# Side-chain changes in a nanobody against a cyclophilin-like protein

Target, a cyclophilin-like domain-containing protein from Alteromonadales (possibly one domain of it): MLVIQVGEHTLTADFADNSSAAALQQKLQQGPVTIDMRDYGGMEKVGDLGFTLPRNDEQMDTEAGDIILYLGKAFVIYYDHNSWSLTRLARVNNVSAAEMKRILTGQQLSVTLSLAE

Starting nanobody: QVQLVESGGGLVQPRGSLRLSCAASGFTVSRTRMSWYRQAPGKEREMVSTISHSGGYTNYSDSVKGRFTISRDNAKNTVYLHMNSLKPEDTAVYYCNAGPGPFGPWGQGTQVTVSS

Modelled complex:
């Protein structure tokens, strides 16, 4: 299970069943990763992972709680809708769409990725 | 192949108006969040406006709110930026963008120059 720490908030997410998600999980077994994220368009947070993962792009419609890999290097947390060719990494399982928006709305956030015990 | 081609830029007097166009190919703008960004010399590229995939939600930076309007023509697969009450501070290269954040795809840009 993916853990995303955003300030005092803890999001948990179920990993997708694909090689991109598996590669992220293996990377996090080596330790937590911290990403500086910025808000784009009022519907997503985006940051650079600092490393490259395999791509498994498919056309999809996002919603709040979707955790996405873009271009093999960008980590994206959605809190609203878009339609694009994207790689699913995980799905948030402990926070509603409305709460996602409240937690993630803002210009910059630092988030820490880790694995649950 | 995804392509974005901006047009409609030019030299304009203060308080003037322009309409920028972004012609898209390789994807359907009606299903995609589309954005306009701009970059002035020596500055970082900044978001100007965004329109949701459905067209029911639009967003504007504070510096352009009330003066600029984003719109979409799905039949032409084209997004527009209607710019009114232009100021010298609006001088920049304007870029059309699709997909997550600032990573692209991007067009080549169109220059807007507002005389001072």
């Amino acid at each position: 299970m993916l853990v995303i720490q955003v300030g005092e908030h803890t999001l948990t997410a179920d990993f997708a069943d694909n090689s991109s998600a598996a590669a992220l999980q293996q990377k996090l077994q080596q330790g937590p990763v911290t990403i500086d994220m910025r808000d784009y368009g009022g519907m997503e947070k985006v940051g650079d992972l600092g490393f490259t993962l395999p791509r498994n792009d498919e056309q999809m419609d996002t919603e709040a709680g979707d955790i996405i890999l873009y271009l093999g290097k960008a980590f994206v947390i959605y809190y609203d809708h878009n339609s694009w060719s994207l790689t699913r990494l995980a799905r948030v399982n402990n926070v509603s769409a409305a709460e996602m928006k409240r937690i993630l709305t803002g210009q910059q956030l630092s988030v820490t990725l880790s694995l649950a015990e | 192949q995804v392509q974005l081609v901006e047009s409609g830029g030019g030299l304009v007097q203060p308080r003037g108006s322009l309409r920028l166009s972004c012609a898209a190919s390789g994807f359907t703008v009606s299903r995609t969040r589309m954005s306009w960004y701009r970059q002035a010399p020596g500055k970082e590229r900044e978001m100007v406006s965004t329109i949701s995939h459905s067209g029911g939600y639009t967003n504007y930076s504070d510096s352009v709110k009330g003066r600029f309007t984003i719109s979409r023509d799905n039949a032409k697969n084209t997004v527009y930026l209607h710019m009114n009450s232009l100021k010298p501070e609006d001088t920049a290269v304007y870029y059309c963008n699709a997909g997550p954040g600032p990573f692209g795809p991007w067009g080549q840009g169109t220059q807007v120059t507002v005389s001072s």

The site consists mainly of target strands, including Y40, M43, E44, V46, Y70 and W84, with loops at G41–G42 and D80–N82. The binder's CDR1 and CDR3 meet around target W84, while CDR2 faces those loops. Numbering is sequential along each chain, not by an antibody scheme.

All structures and outcomes here come from computation rather than experiment. Each mutant is built on and compared with the working design, the best so far.

## T32S, S52R, H53G and F103Y

Binder T32 hydrogen-bonds to the target's S83 backbone and touches its W84, S52 has no steady partner, and H53 meets target H81. Binder F103 lies against target V46, Y70, K73 and A74.

The mutant scores above the start and becomes the working design. Binder S32 and Y103 keep the old contacts, while G53 and T50 lose theirs. The new R52 bonds to the target's G42 backbone, rests on M43 and forms a salt bridge with D80, despite target K101 nearby. These additions plausibly help, though no change is isolated.

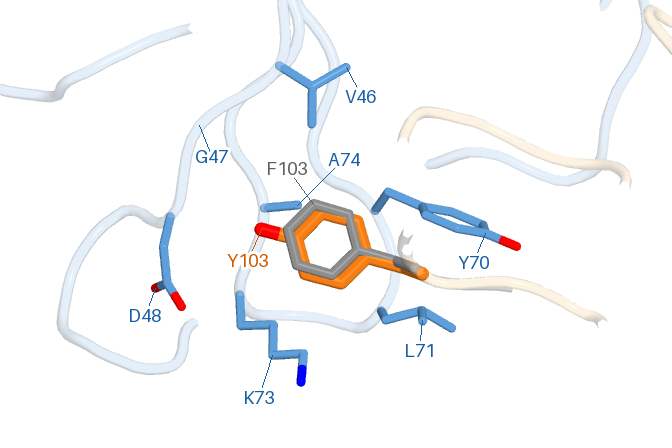
F103Y beside target V46, Y70, K73 and A74, with the old side chain gray, the new orange and target residues blue. Each close-up shows one of several predicted models, with close polar atoms joined by dashes; a bond that most other predictions lack is treated as absent in the text.

## R52I and P100W

Binder R52 pairs with target D80, and P100 sits against target Y70, W84 and L86. Replacing both scores far below the working design. No reliable binding arrangement emerges, so a lost charge pair and crowding by tryptophan are only possible explanations.

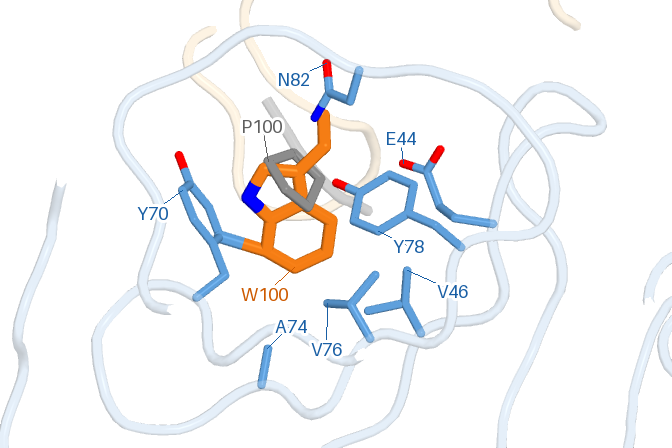
P100W with target E44, Y70, V76 and Y78.

## M34V and S54G

Binder M34 in CDR1 makes no steady target contact, and S54 in CDR2 only grazes target H81. This pair scores above the working design and is carried forward. Neither new residue engages the target consistently, so contacts do not explain the gain.

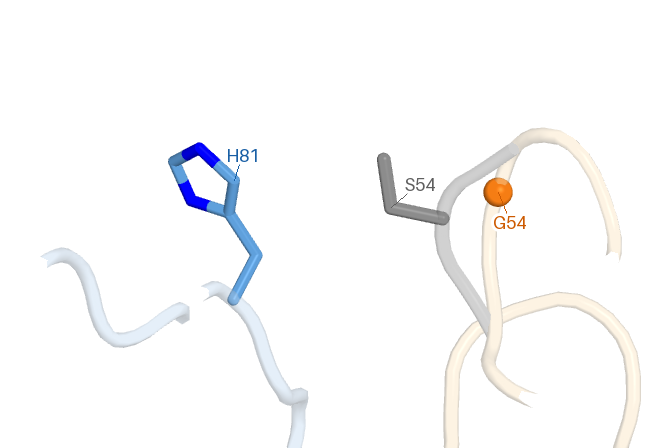
S54G near target H81.

## R31L and R52L

Binder R31 and R52 form salt bridges with target D61 and D80, respectively. With leucine at both positions, the mutant scores far below the working design. L31 retains a backbone bond to target S83 and L52 touches target M43, but both bridges and the bond to target G42 disappear. Hydrophobic contact apparently cannot replace these polar interactions.

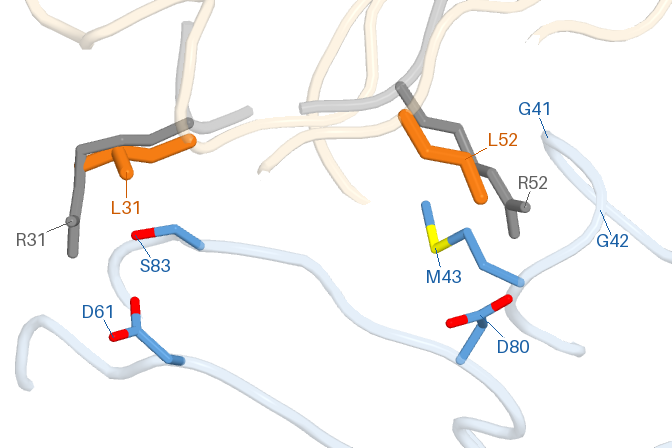
R31L and R52L with target G42, M43, D61, D80 and S83.

## R52T, G99S, P102R and P105R

Binder R52 bridges to target D80, and G99 skims target E44, Y70 and W84. The two prolines, P102 and P105, rest on target Y40 and W84, respectively.

The combination scores far below the working design. S99 gains a hydrogen bond to target Y70, but binder G104 loses its own. T52 makes no salt bridge, R105 has no steady partner, and R102 approaches target R38. Lost packing and poorer charge matching may both contribute.

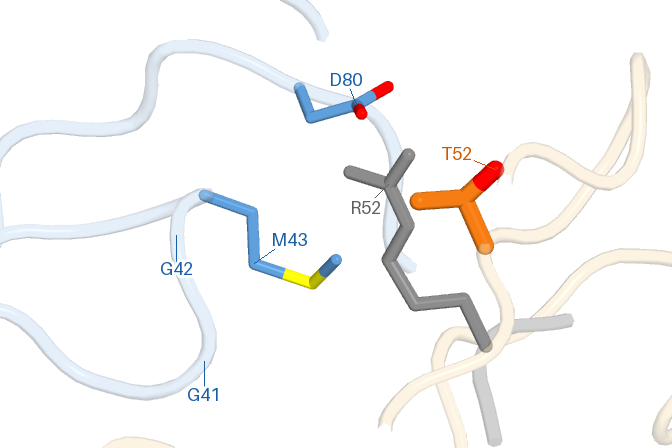
R52T beside target G41, G42, M43 and D80.

## A98P, G101L, G104P and P105V

In CDR3, A98 and P105 touch target W84, while the G101 and G104 backbones bond to target E44 and Y70. The result is far below the working design, and the binder cannot be placed with confidence. Glycine permits backbone angles that other residues disfavor, and proline lacks an amide hydrogen, so the loop may lose its shape.

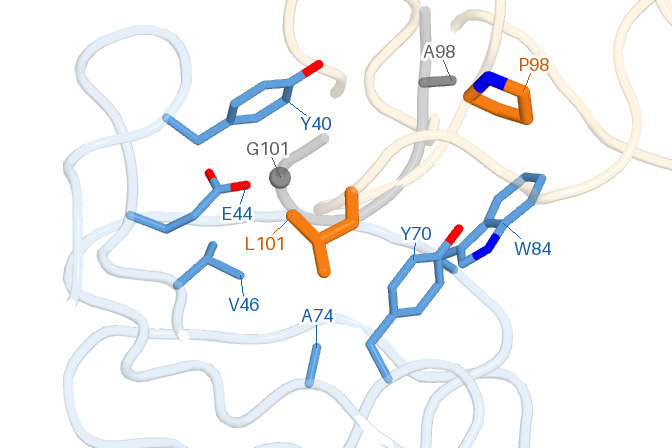
G101L and A98P with target Y40, E44, Y70 and W84.

## R31D, G99Y, G101I and Y103H

Binder R31 pairs with target D61, G99 grazes the site, G101 bonds to target E44, and Y103 covers the patch around target V46. This mutant scores far below the working design and yields no dependable complex. Repulsion from target D61 and bulk in place of the glycines are plausible causes.

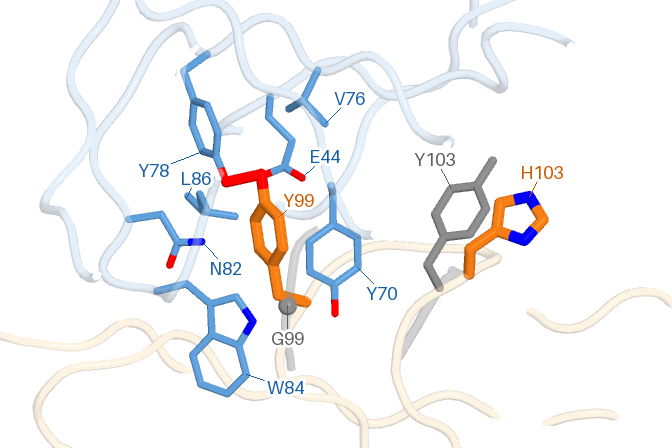
G99Y and Y103H with target E44, Y70, Y78 and W84.

## T50G and G101D

Binder T50 brushes target G41, and the G101 backbone bonds to target E44. Together these changes score far below the working design. The binder shifts: the D101 backbone bonds to target R38, R33 gains packing, and R31 loses its links to target D61 and S83. An acidic side chain near target E44 may drive the move.

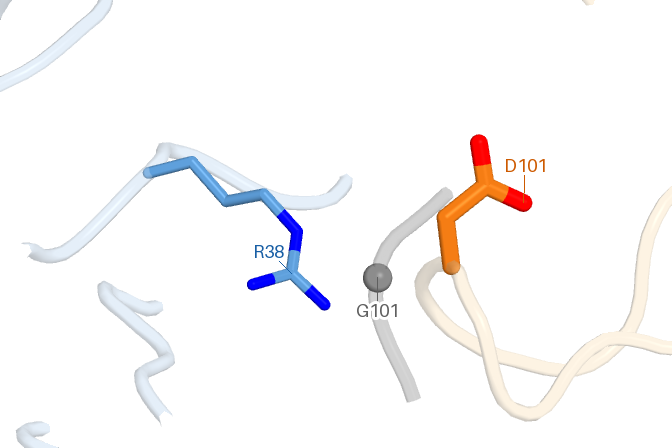
G101D near target R38, with the old binder laid onto the new pose.

## R31Y and Y103W

Binder R31 forms the bridge to target D61, while Y103 contacts target V46, Y70, K73 and A74. The mutant falls far below the working design. Y31 keeps only the backbone bond to target S83, and W103 trades target Y70 for D48 and L71. Either the missing charge or the larger ring could be responsible.

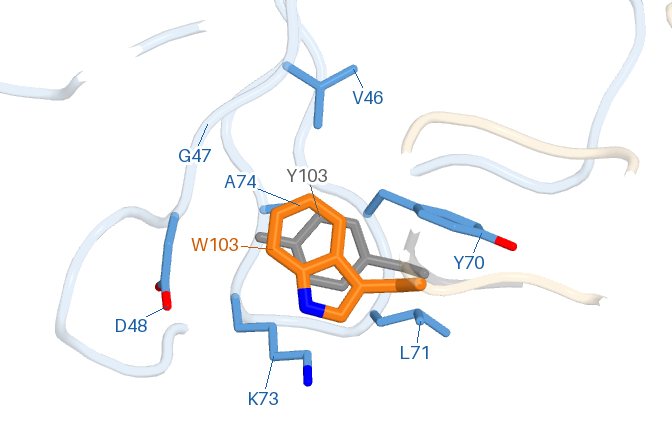
Y103W among target V46, D48, Y70, L71, K73 and A74.

## F27L and T50P

Binder F27 leans on target W84, and T50 lies at the edge of contact with target G41. The pair scores below the working design. L27 still reaches target W84 and P50 meets target G41, but binder G104 loses its bond to target Y70. Proline may distort the base of CDR2, although its effect is not separated.

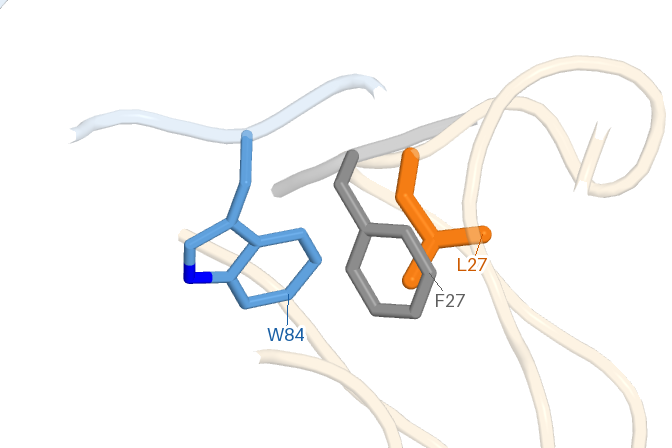
F27L against target W84.

## P102T

Binder P102, in CDR3, rests on target Y40. Threonine here scores above the working design and is kept. It touches the same tyrosine, so the contacts offer no explanation; release from proline's backbone constraint is one possibility.

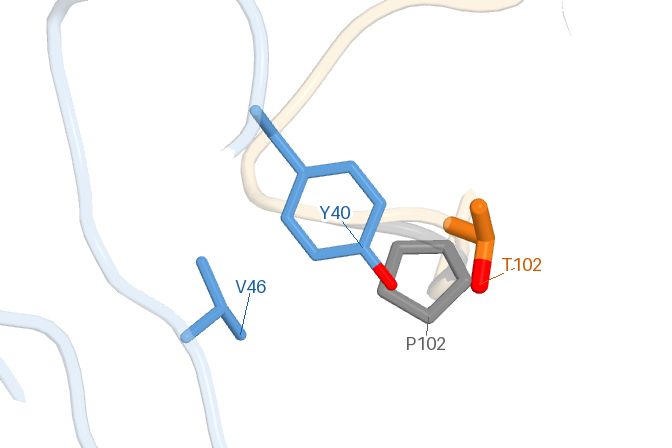
P102T with target Y40 and V46.

## G99R and P100G

Binder G99 lightly touches target E44, Y70 and W84, and P100 nestles against target Y70, W84 and L86. Scoring far below the working design, this mutant has no trustworthy placement. Arginine may not fit where glycine sits, and removing the proline ring probably costs packing and rigidity.

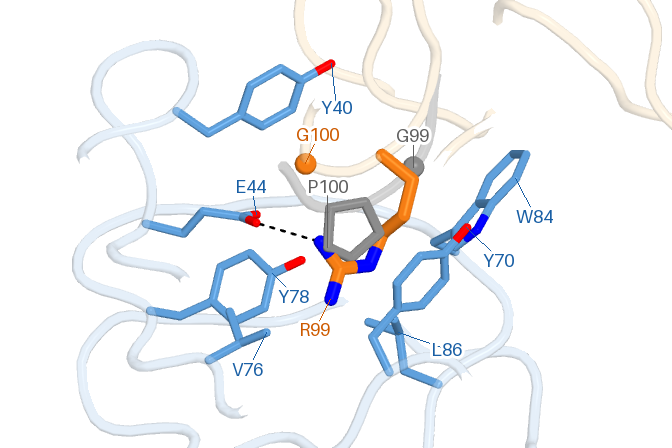
G99R and P100G with target E44, Y70, W84 and L86.

## F27T and T102H

Binder F27 contacts target W84, and T102 contacts target Y40. The mutant scores about level with the working design and is not adopted. Both contacts persist, H102 adds a hydrogen bond to target Y40, and binder R52 gains contact with target M43. The two positions seem to allow some variation, unless opposing effects cancel.

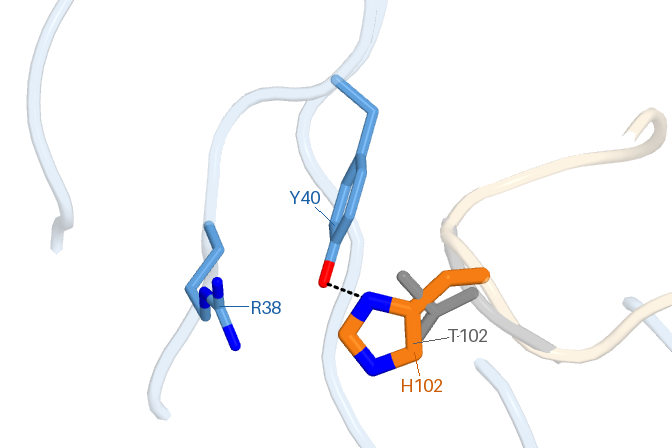
T102H beside target R38 and Y40.

## R52I and T102D

Binder R52 bonds to target G42 and D80, while T102 sits on target Y40. These changes score below the working design. I52 lies against target M43 and D80 without polar bonds, and D102 stays on target Y40. CDR3 also loses its contact with target V46 and its hydrogen bond to Y70. Losing arginine is a likely contributor, consistent with the earlier mutants that replace it.

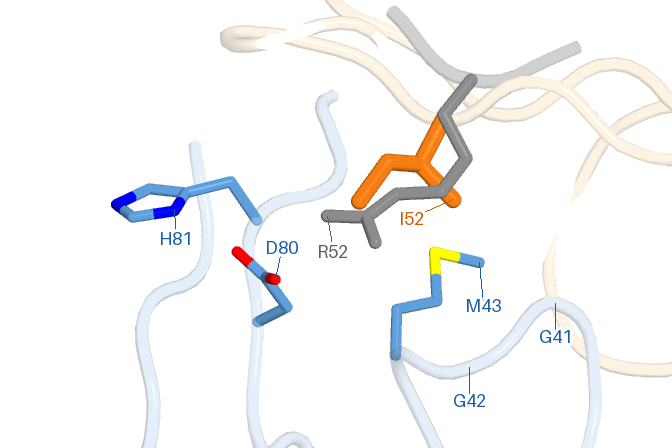
R52I with target G42, M43, D80 and H81.

## R33I

Binder R33, in CDR1, lies along target M43 and bonds through its backbone to target N82. Isoleucine scores below the working design. It preserves both contacts and adds target Y40, and new hydrogen bonds appear elsewhere, so contacts do not account for the drop. Positive charge may suit the area near target E44, which pairs with this arginine in the starting design.

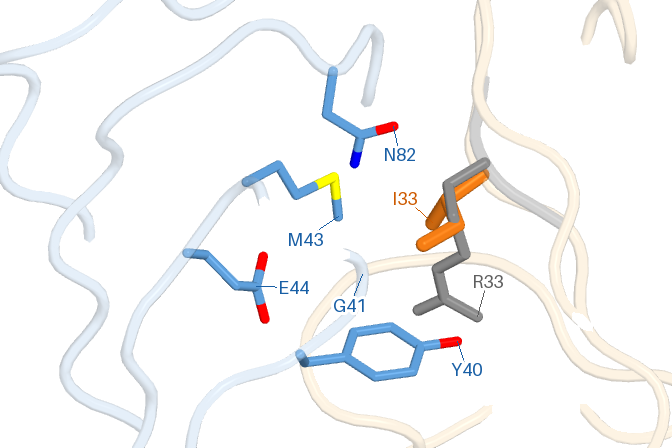
R33I among target Y40, M43, E44 and N82.

## T102V and P105F

Binder T102 and P105 touch target Y40 and W84, respectively. The mutant lands far below the working design. Both contacts survive and salt bridges form elsewhere, but binder R31, R52 and G104 lose hydrogen bonds to target S83, G42 and Y70. The bulky phenylalanine may unsettle the interface, though valine could share the blame.

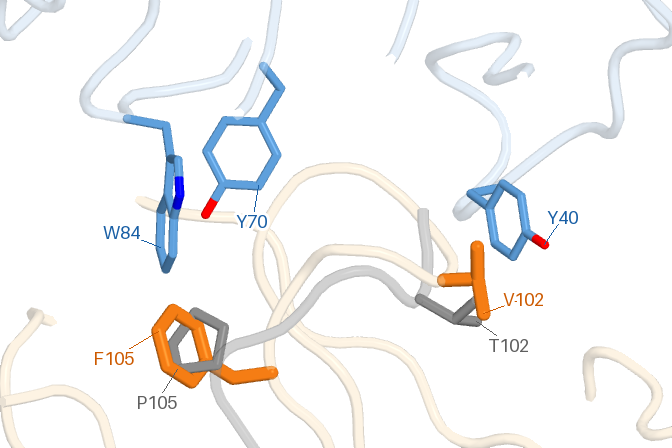
P105F and T102V with target Y40, Y70 and W84.

## P100G

The ring of binder P100 fits against target Y70, W84 and L86. Its removal alone scores far below the working design. G100 gains a backbone bond to target Y70 but loses the packing, and CDR1 gives up target D61 and S83 for new bonds to Q59 and N82. Proline probably both fills this hydrophobic patch and steadies the loop.

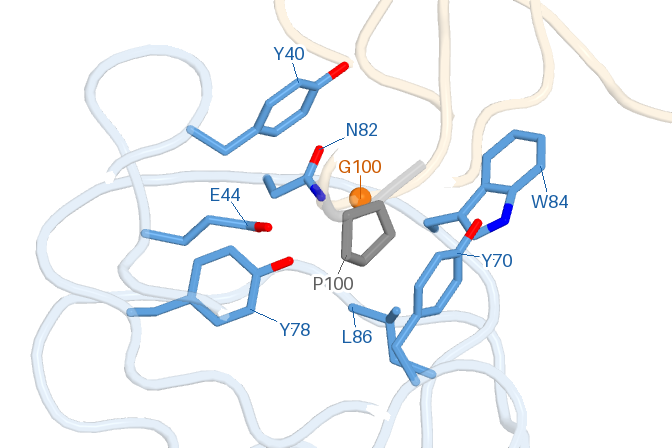
P100G with target Y70, Y78, W84 and L86.

## The final design and what the target favors

The best design overall: QVQLVESGGGLVQPRGSLRLSCAASGFTVSRSRVSWYRQAPGKEREMVSTIRGGGGYTNYSDSVKGRFTISRDNAKNTVYLHMNSLKPEDTAVYYCNAGPGTYGPWGQGTQVTVSS

It carries T32S, M34V, S52R, H53G, S54G, P102T and F103Y, scores far above the start, and has a confidently predicted interface.

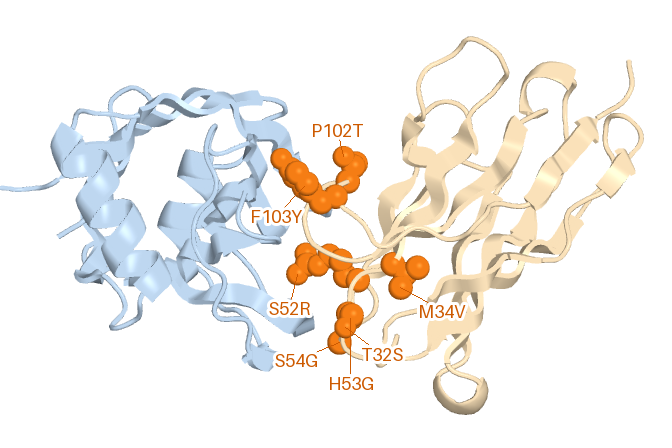
The final complex, with the target pale blue, the binder pale orange and side chains that differ from the start as orange spheres.

The predictions favor a binder that surrounds target W84, here with V2, F27, S32, A98, P100 and P105. Among these, proline at 100 has the clearest support. In CDR3, glycines at 101 and 104 offer backbone bonds to target E44 and Y70, threonine is preferred over proline at 102 beside target Y40, and Y103 covers target V46, Y70, K73 and A74.

Around this core, the predictions favor arginines at binder positions 31 and 52, facing target D61 and D80, and at 33, the only one of them tested alone. They argue against removing these charges, putting bulk or charge at the CDR3 glycines, replacing binder P100 or P105, and enlarging Y103 to tryptophan, although most of that evidence comes from combined changes. Extra contacts alone do not ensure stronger predicted binding.